Design review: a nanobody against DdrOC

The target is the bacterial HTH-type transcriptional regulator DdrOC: MESLAQRFGRVVRDMRVERGLSQVDFGERCGFYQTYLSRIENGRANPSLNAVEVIANALGVTVYQLFDRVRDS

The starting binder is a 120-residue nanobody: DVQLVESGGGLVQAGGSLRLSCAASGFTVNDYFMYWGRQAPGKGREWVSDIRAGTDKTYYASSVKGRFTISRDNAKNTLYLQMNNLKPEDTALYYCVKLSYESRIFRPVWGQGTQVTVSS

Structure prediction before any mutation:
């Protein structure tokens, strides 16, 4: 069974790729190093609630909209 | 009835400038996340710039930072991209995108794009 961290990371990556954002440019928008973003996207990090909010804002969505997609993924 | 129409592309020499417009109808541009993207022939789509909904905060891809400026005119319901010091690698179809969120599904709306060709 896929963990929440794995599902979240996959959804974040899909939404970033849909926008044509590189990990480097997305990381700069979030204030994250590319390596941290890569770990988040691969489900190998456990981001804080503040980090989740930063990610949602960087994708141009609310946290609730982001998690609607996570739920339906 | 949601529509995005890009304009302002063309052929320009390296070092030149162009101003792109994305005229929107059927929604208010300031209410939604919108961005400029571009796609060169045979390449994937690349995010270029966006302006945060409800604010004036702007973001740029590293490849265009310092050369391109995004702006929004709420009275004209139009998004702009001022492109200065153009380079041949900026050659692409430029398009604007509106993120739509309907029935808990993200549905982007795309314009048809406007071609920018930068000659050396």

The site is mostly helical, with basic R19 and R29, acidic E18, D25 and D68, and an uncharged stretch from L59 to V61. The nanobody meets it with all three CDRs and with framework residues W47 and S62. Below, target residues are always labelled as such, and numbering is sequential along each chain rather than by an antibody scheme. All structures and changes in binding are predictions, not measurements. The baseline is the best design so far, and it changes only when a variant improves on it.

1. Y to L at position 59 and Y to N at position 101 give a variant whose predicted affinity comes out far behind the baseline. In the starting design, Y59 in CDR2 rests against target R29, while Y101 in CDR3 lies on target Q65 and D68 and hydrogen bonds to the latter. The variant cannot be placed reliably. Losing the broad aromatic surfaces is a plausible cause, though either mutation could be responsible.

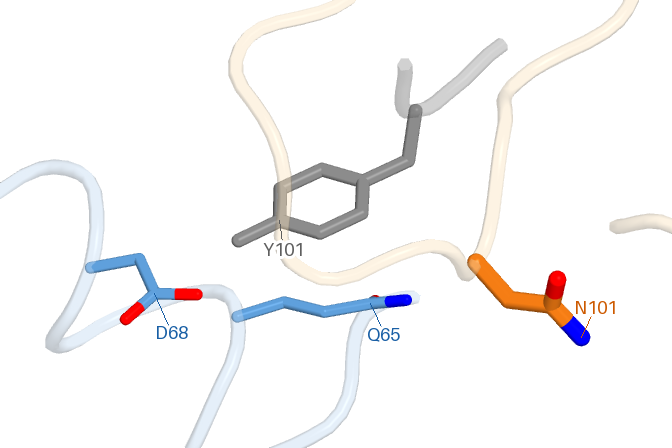
Y to N at position 101 is overlaid on the earlier pose, with the old side chain gray, the new one orange, and target Q65 and D68 blue. These views use one predicted model apiece and draw its polar contacts as dashes; the text counts only contacts that most of the models share.

2. F to E at position 106 is predicted to be favorable for binding. The CDR3 phenylalanine lies against target M15, V61, Q65 and R69, whereas the glutamate forms a salt bridge with target R19. Binder Y101 also trades its contact with target D68 for target V61. The new charge pair appears to outweigh both the lost packing and the nearby negative charge of target E18. E106 enters the baseline.

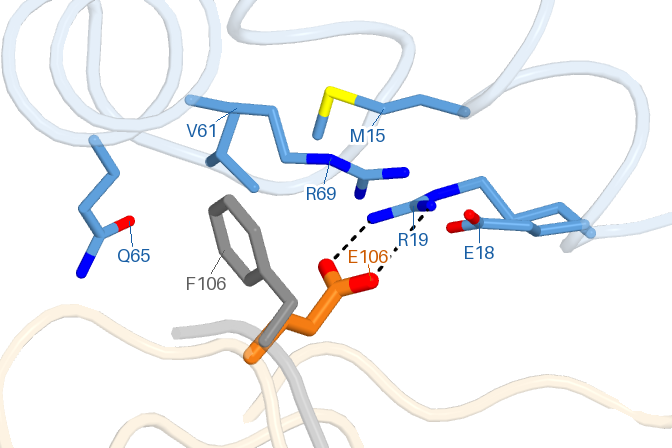
F to E at position 106 is shown with target M15, E18, R19, V61, Q65 and R69.

3. With R to V at position 52 and E to W at position 106, the binder is predicted to underperform the baseline by a wide margin. In CDR2, valine removes a positive charge beside target R29 but only grazes that residue. W106 settles against target M15, V61 and R69 and gives up the bridge to target R19. This fits a preference for charge over bulk at 106, although the two mutations are not separated.

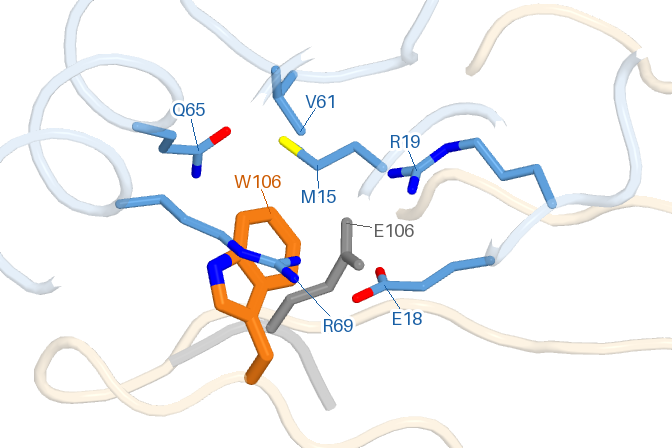
E to W at position 106 is shown with target M15, R19, V61 and R69.

4. Computationally, the binder carrying P to Q at position 108 binds comparably to the baseline. The CDR3 proline has no lasting contact with the target, and glutamine merely brushes target E18, apparently too lightly to matter. The baseline keeps proline.

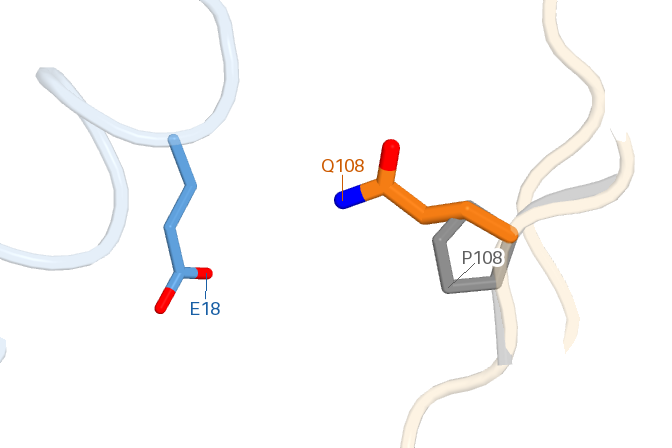
P to Q at position 108 is shown with target E18.

5. For E to T at position 102, computed affinity comes out far behind the baseline. E102 in CDR3 has no consistent partner on the target, yet the variant has no dependable bound pose. The contacts do not explain this loss.

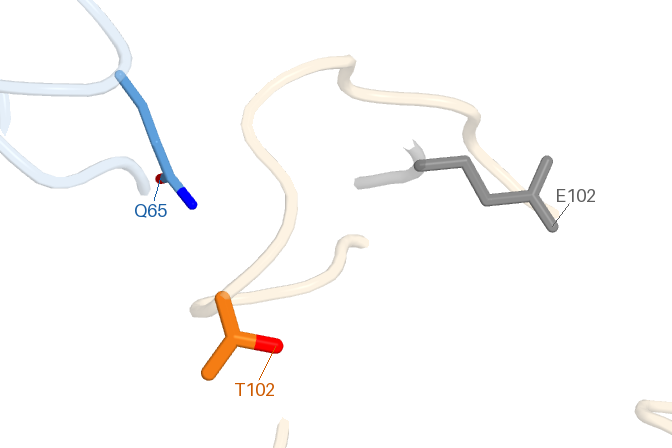
E to T at position 102 is overlaid on the earlier pose near target Q65.

6. F to Y at position 33 is modelled as unfavorable for binding. In CDR1, either ring sits against target R29, L59 and G60, and the tyrosine adds a hydrogen bond to target R29. That bond may not repay the cost of taking a hydroxyl out of water in this setting, but the contacts alone show no defect.

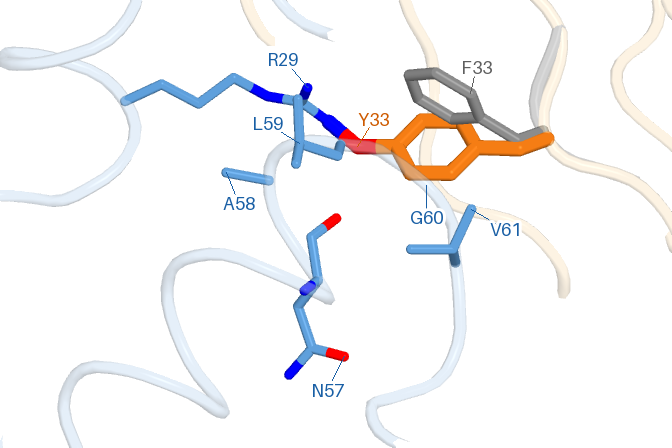
F to Y at position 33 is shown with target R29, L59 and G60.

7. With R to K at position 52, L to F at position 99 and R to Q at position 104, the binder is expected to greatly underperform the baseline. Lysine keeps a positive charge where R52 approaches target R29. In CDR3, phenylalanine enlarges a residue that skims target R19 and L59, and glutamine removes the charge that pairs with target D68. No reliable pose emerges, so crowding and a lost salt bridge are only possible explanations.

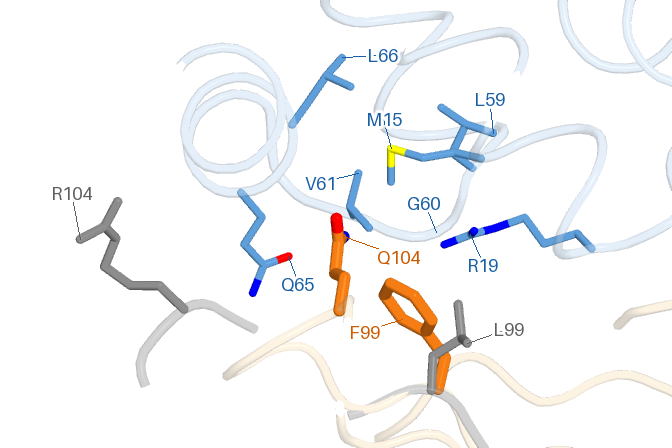
R to Q at position 104 and L to F at position 99 are overlaid on the earlier pose near target M15, R19, L59 and Q65.

8. Computationally, the binder carrying F to Y at position 33 and P to Q at position 108 binds less well than the baseline. Y33 keeps the contact with target L59 and G60 but exchanges packing against target R29 for a hydrogen bond. Q108 only just reaches target E18 and R19. The result resembles that of Y33 alone, suggesting that glutamine offers little compensation here.

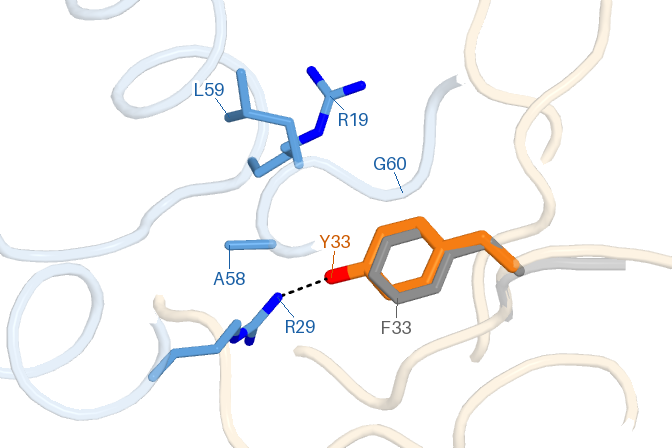
F to Y at position 33 is shown with target R19, R29, L59 and G60.

9. For R to E at position 52 with S to G at position 103, predicted affinity comes out ahead of the baseline. R52 holds a positive charge close to target R29, whereas E52 lightly touches target R29 and N57. Relief of that repulsion is a likely explanation. Neither residue at 103 makes steady contact, but glycine could contribute through the shape of CDR3. Both mutations join the baseline.

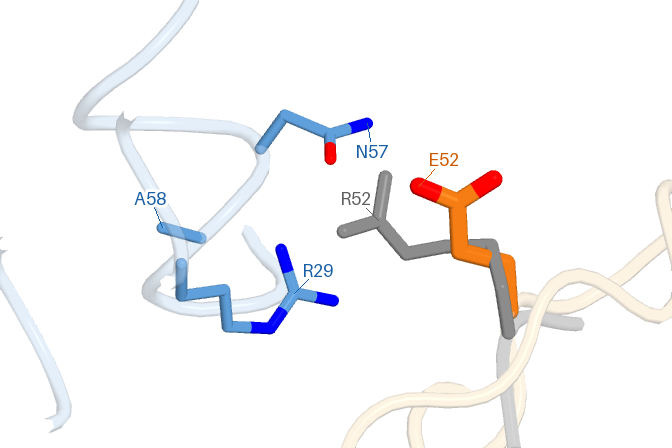
R to E at position 52 is shown with target R29, N57 and A58.

10. N to R at position 30, F to Y at position 33 and K to E at position 57 are together predicted to be strongly unfavorable for binding. F33 lies on target L59 and G60, while N30 in CDR1 and K57 in CDR2 have no regular partners there. The variant's placement is uncertain, and the contacts cannot assign the loss to any one mutation.

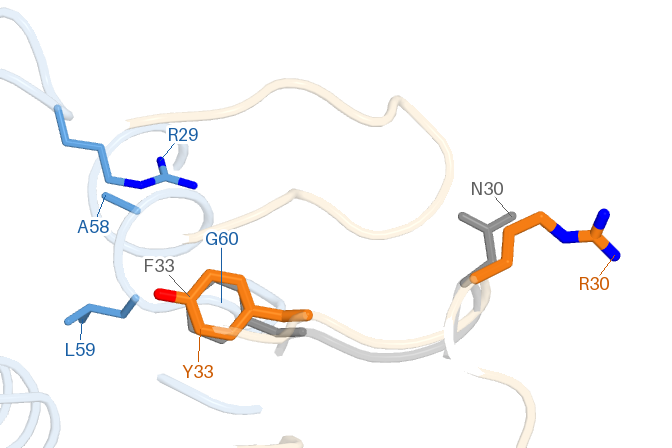
F to Y at position 33 and N to R at position 30 are overlaid on the earlier pose near target R29, A58, L59 and G60.

11. With E to M at position 52, the binder is predicted to underperform the baseline. Methionine keeps a faint contact with target R29 and loses the one with target N57. Because this mutation stands alone, it suggests that a negative charge is useful near target R29 even without a salt bridge.

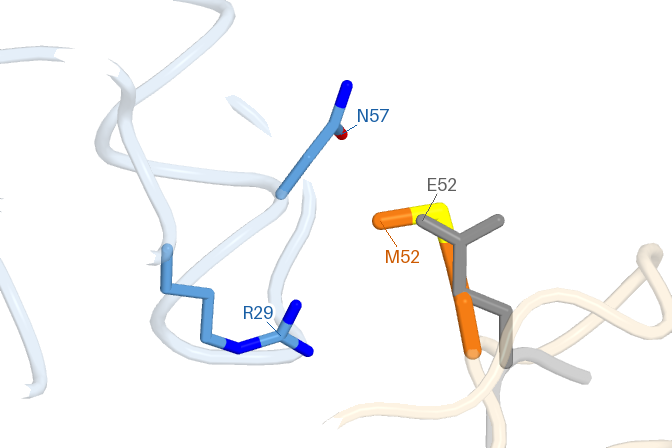
E to M at position 52 is shown with target R29 and N57.

12. Computationally, the binder carrying F to Y at position 33, I to R at position 105 and P to Q at position 108 binds better than the baseline. The ring at 33 keeps target G60 but leaves target L59. Q108 gains a hydrogen bond to the backbone of target E18, and binder E52 gains one to target N57. Position 105 in CDR3 has no steady contact before or after. Since Y33 with Q108 loses in trial 8, the difference presumably involves R105, the E52 and G103 background, or both. All three mutations are carried forward.

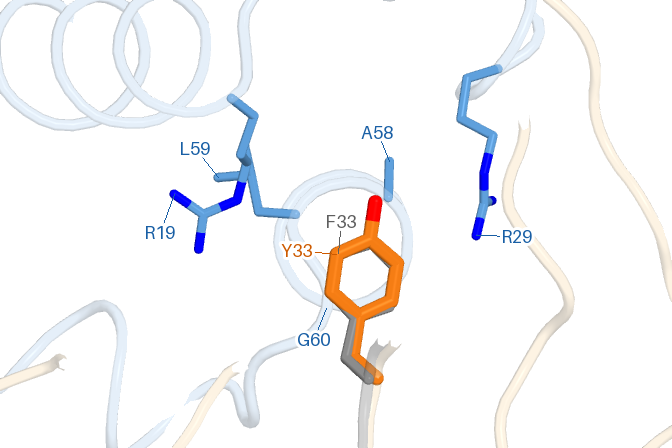
F to Y at position 33 is shown with target R29, A58, L59 and G60.

13. For Y to I at position 35, D to K at position 50 and Y to F at position 59, modelled affinity comes out far behind the baseline. Y35 in CDR1 lies against target R19, while in CDR2 D50 forms a salt bridge with target R29 and Y59 rests on the same arginine. The variant yields no trustworthy pose. Lysine at 50 would turn attraction into repulsion, making it a natural suspect, though its effect is not isolated.

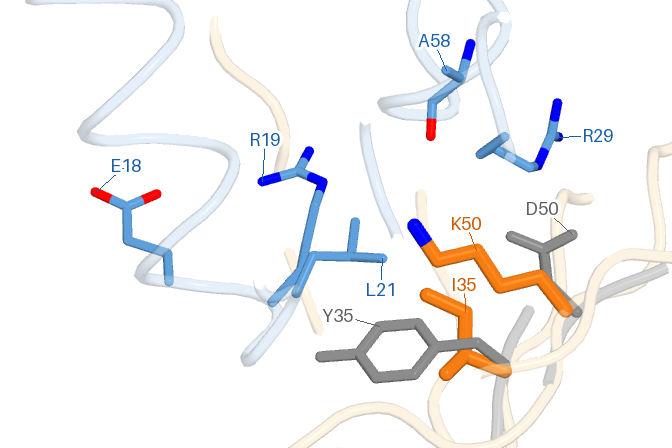
Y to I at position 35 and D to K at position 50 are overlaid on the earlier pose near target R19, L21 and R29.

14. L to F at position 99, R to E at position 104 and E to D at position 106 are together computed to be very unfavorable for binding. In the baseline, L99 and E106 both engage target R19, and R104 lies along target D68 and R71 while pairing with target D72. The variant has no well-defined pose. A larger residue at 99 might crowd the site, glutamate at 104 would face acidic partners, and the shorter aspartate might not reach target R19.

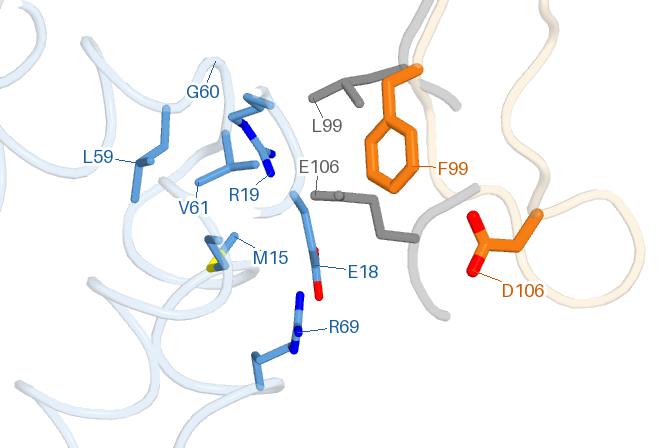
L to F at position 99 and E to D at position 106 are overlaid on the earlier pose near target M15, E18, R19 and L59.

15. With D to W at position 50 and R to K at position 104, the binder is predicted to fall far short of the baseline. Tryptophan puts a large neutral ring in place of the acid paired with target R29. Lysine retains the charge that pairs with target D72, but lacks arginine's flat end group for lying along target D68 and R71. With no reliable pose, these possible costs cannot be told apart.

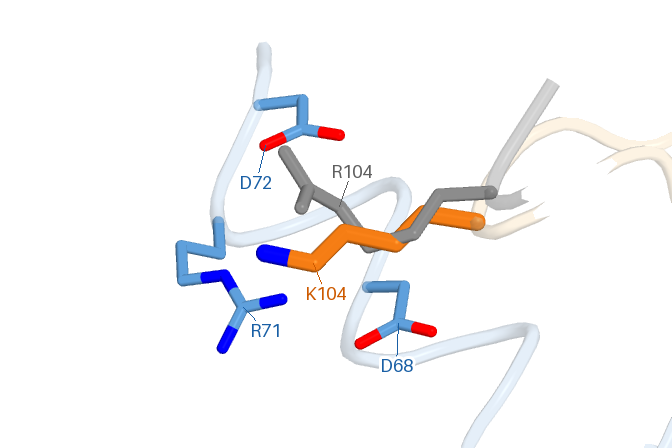
R to K at position 104 is overlaid on the earlier pose near target D68, R71 and D72.

16. Computationally, the binder carrying Y to F at position 33, E to W at position 106 and Q to D at position 108 binds much less well than the baseline. F33 regains target L59. W106 lies on target V61 and Q65 instead of bridging to target R19, and D108 loses the backbone bond to target E18. Other contacts shift too: binder R104 moves its salt bridge from target D72 to D68, and binder Y101 and W47 gain hydrogen bonds. These gains apparently do not make up for the lost polar contacts.

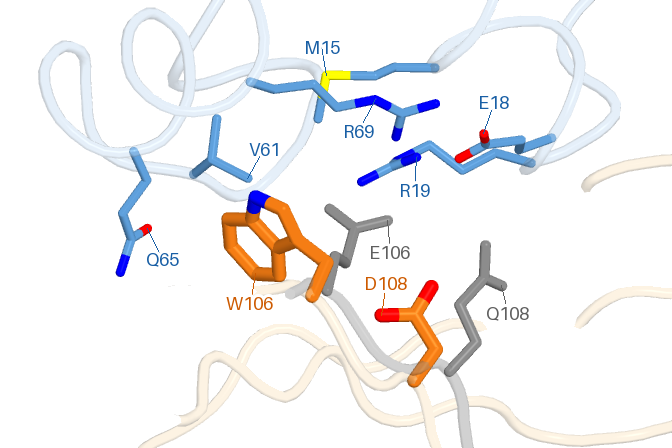
E to W at position 106 and Q to D at position 108 are shown with target E18, R19, V61 and Q65.

17. For E to Y at position 52, predicted affinity comes out behind the baseline. Where glutamate hydrogen bonds to target N57, tyrosine rests on that residue and bonds to its backbone and to target R29. Elsewhere, binder W47 loses contact with target D25, and binder Q108 loses its bond to target E18. The local gains seem to be outweighed by the missing charge or by these other losses.

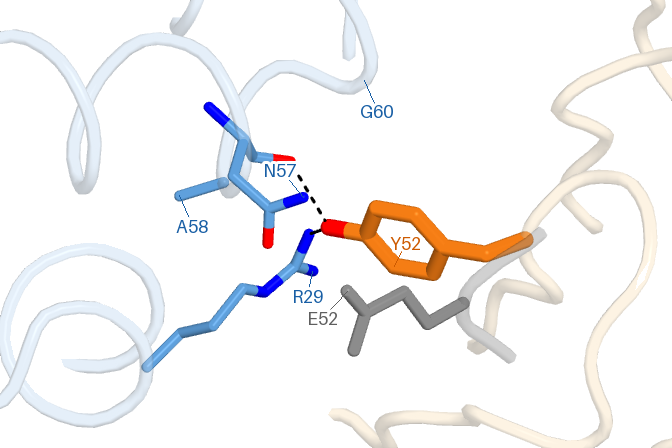
E to Y at position 52 is shown with target R29, N57, A58 and G60.

18. Y to A at position 101 is predicted to be highly unfavorable for binding. Alanine removes the ring that covers target V61 and Q65, and the binder no longer adopts a convincing pose. This single mutation points to Y101 as an anchor, in agreement with trial 1.

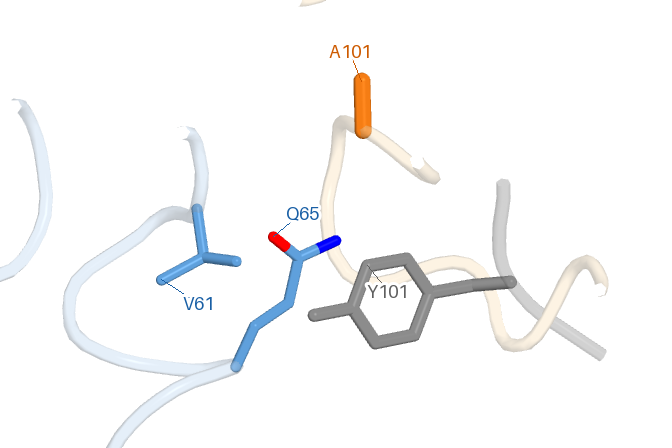
Y to A at position 101 is overlaid on the earlier pose near target V61 and Q65.

19. With Y to F at position 33, E to Q at position 52 and E to W at position 106, the binder is expected to underperform the baseline severely. The original residues meet target G60, N57 and R19, respectively, and their replacements cannot be positioned with confidence. Removing two acids from a surface facing target arginines is a plausible cause.

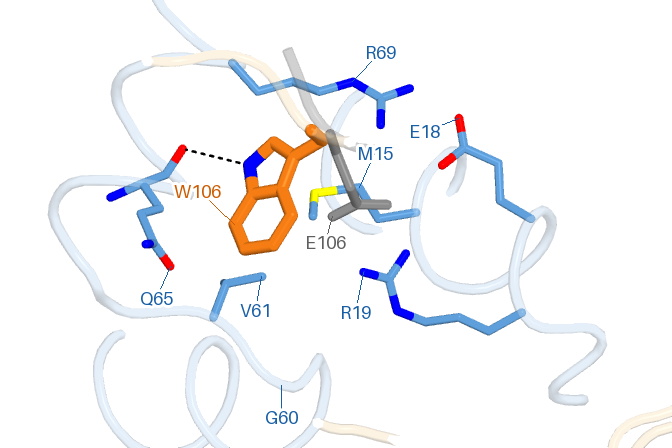
E to W at position 106 is shown with target M15, E18, R19 and V61.

The best design overall comes from trial 12 and is predicted to bind far better than the start. It carries Y33, E52, G103, R105, E106 and Q108: DVQLVESGGGLVQAGGSLRLSCAASGFTVNDYYMYWGRQAPGKGREWVSDIEAGTDKTYYASSVKGRFTISRDNAKNTLYLQMNNLKPEDTALYYCVKLSYEGRRERQVWGQGTQVTVSS

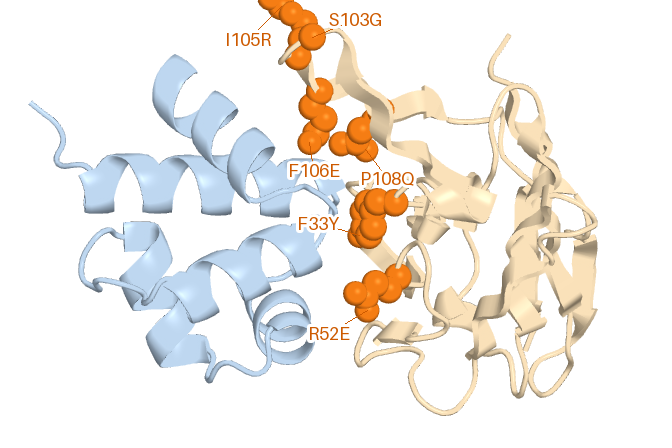
The final complex is shown with the target pale blue, the binder pale orange, and the side chains that differ from the start as orange spheres.

The predictions favor a binder that meets target R19 and R29 with acids supported by packing. Target R19 pairs with binder E106, alongside Y35 and L99, and target R29 pairs with binder D50, alongside Y59. Glutamate at 52, which bonds to target N57, is preferred to methionine or tyrosine. Single mutations give the clearest support for E106, E52 and the ring of Y101 over target V61 and Q65. They also argue for keeping E102, despite its lack of steady contact.

The favored model also places R104 against target D68 and D72, an aromatic ring at 33 over target G60, and Q108 on the backbone of target E18. Y33 and Q108 appear in an improved design only together with R105, E52 and G103, so they are best treated as a set. The framework contacts are untested: W47 meets target G20, L21 and D25, S62 bonds to target D25, and K65 pairs with target E28.

The predictions discourage a large aromatic residue at 106, a small one at 101, and positive charge facing target R29. Replacing D50 or R104 also looks risky, although that evidence comes only from combined mutations. An extra hydrogen bond is not in itself a sign of better predicted binding, as the single tyrosine mutations at 33 and 52 show.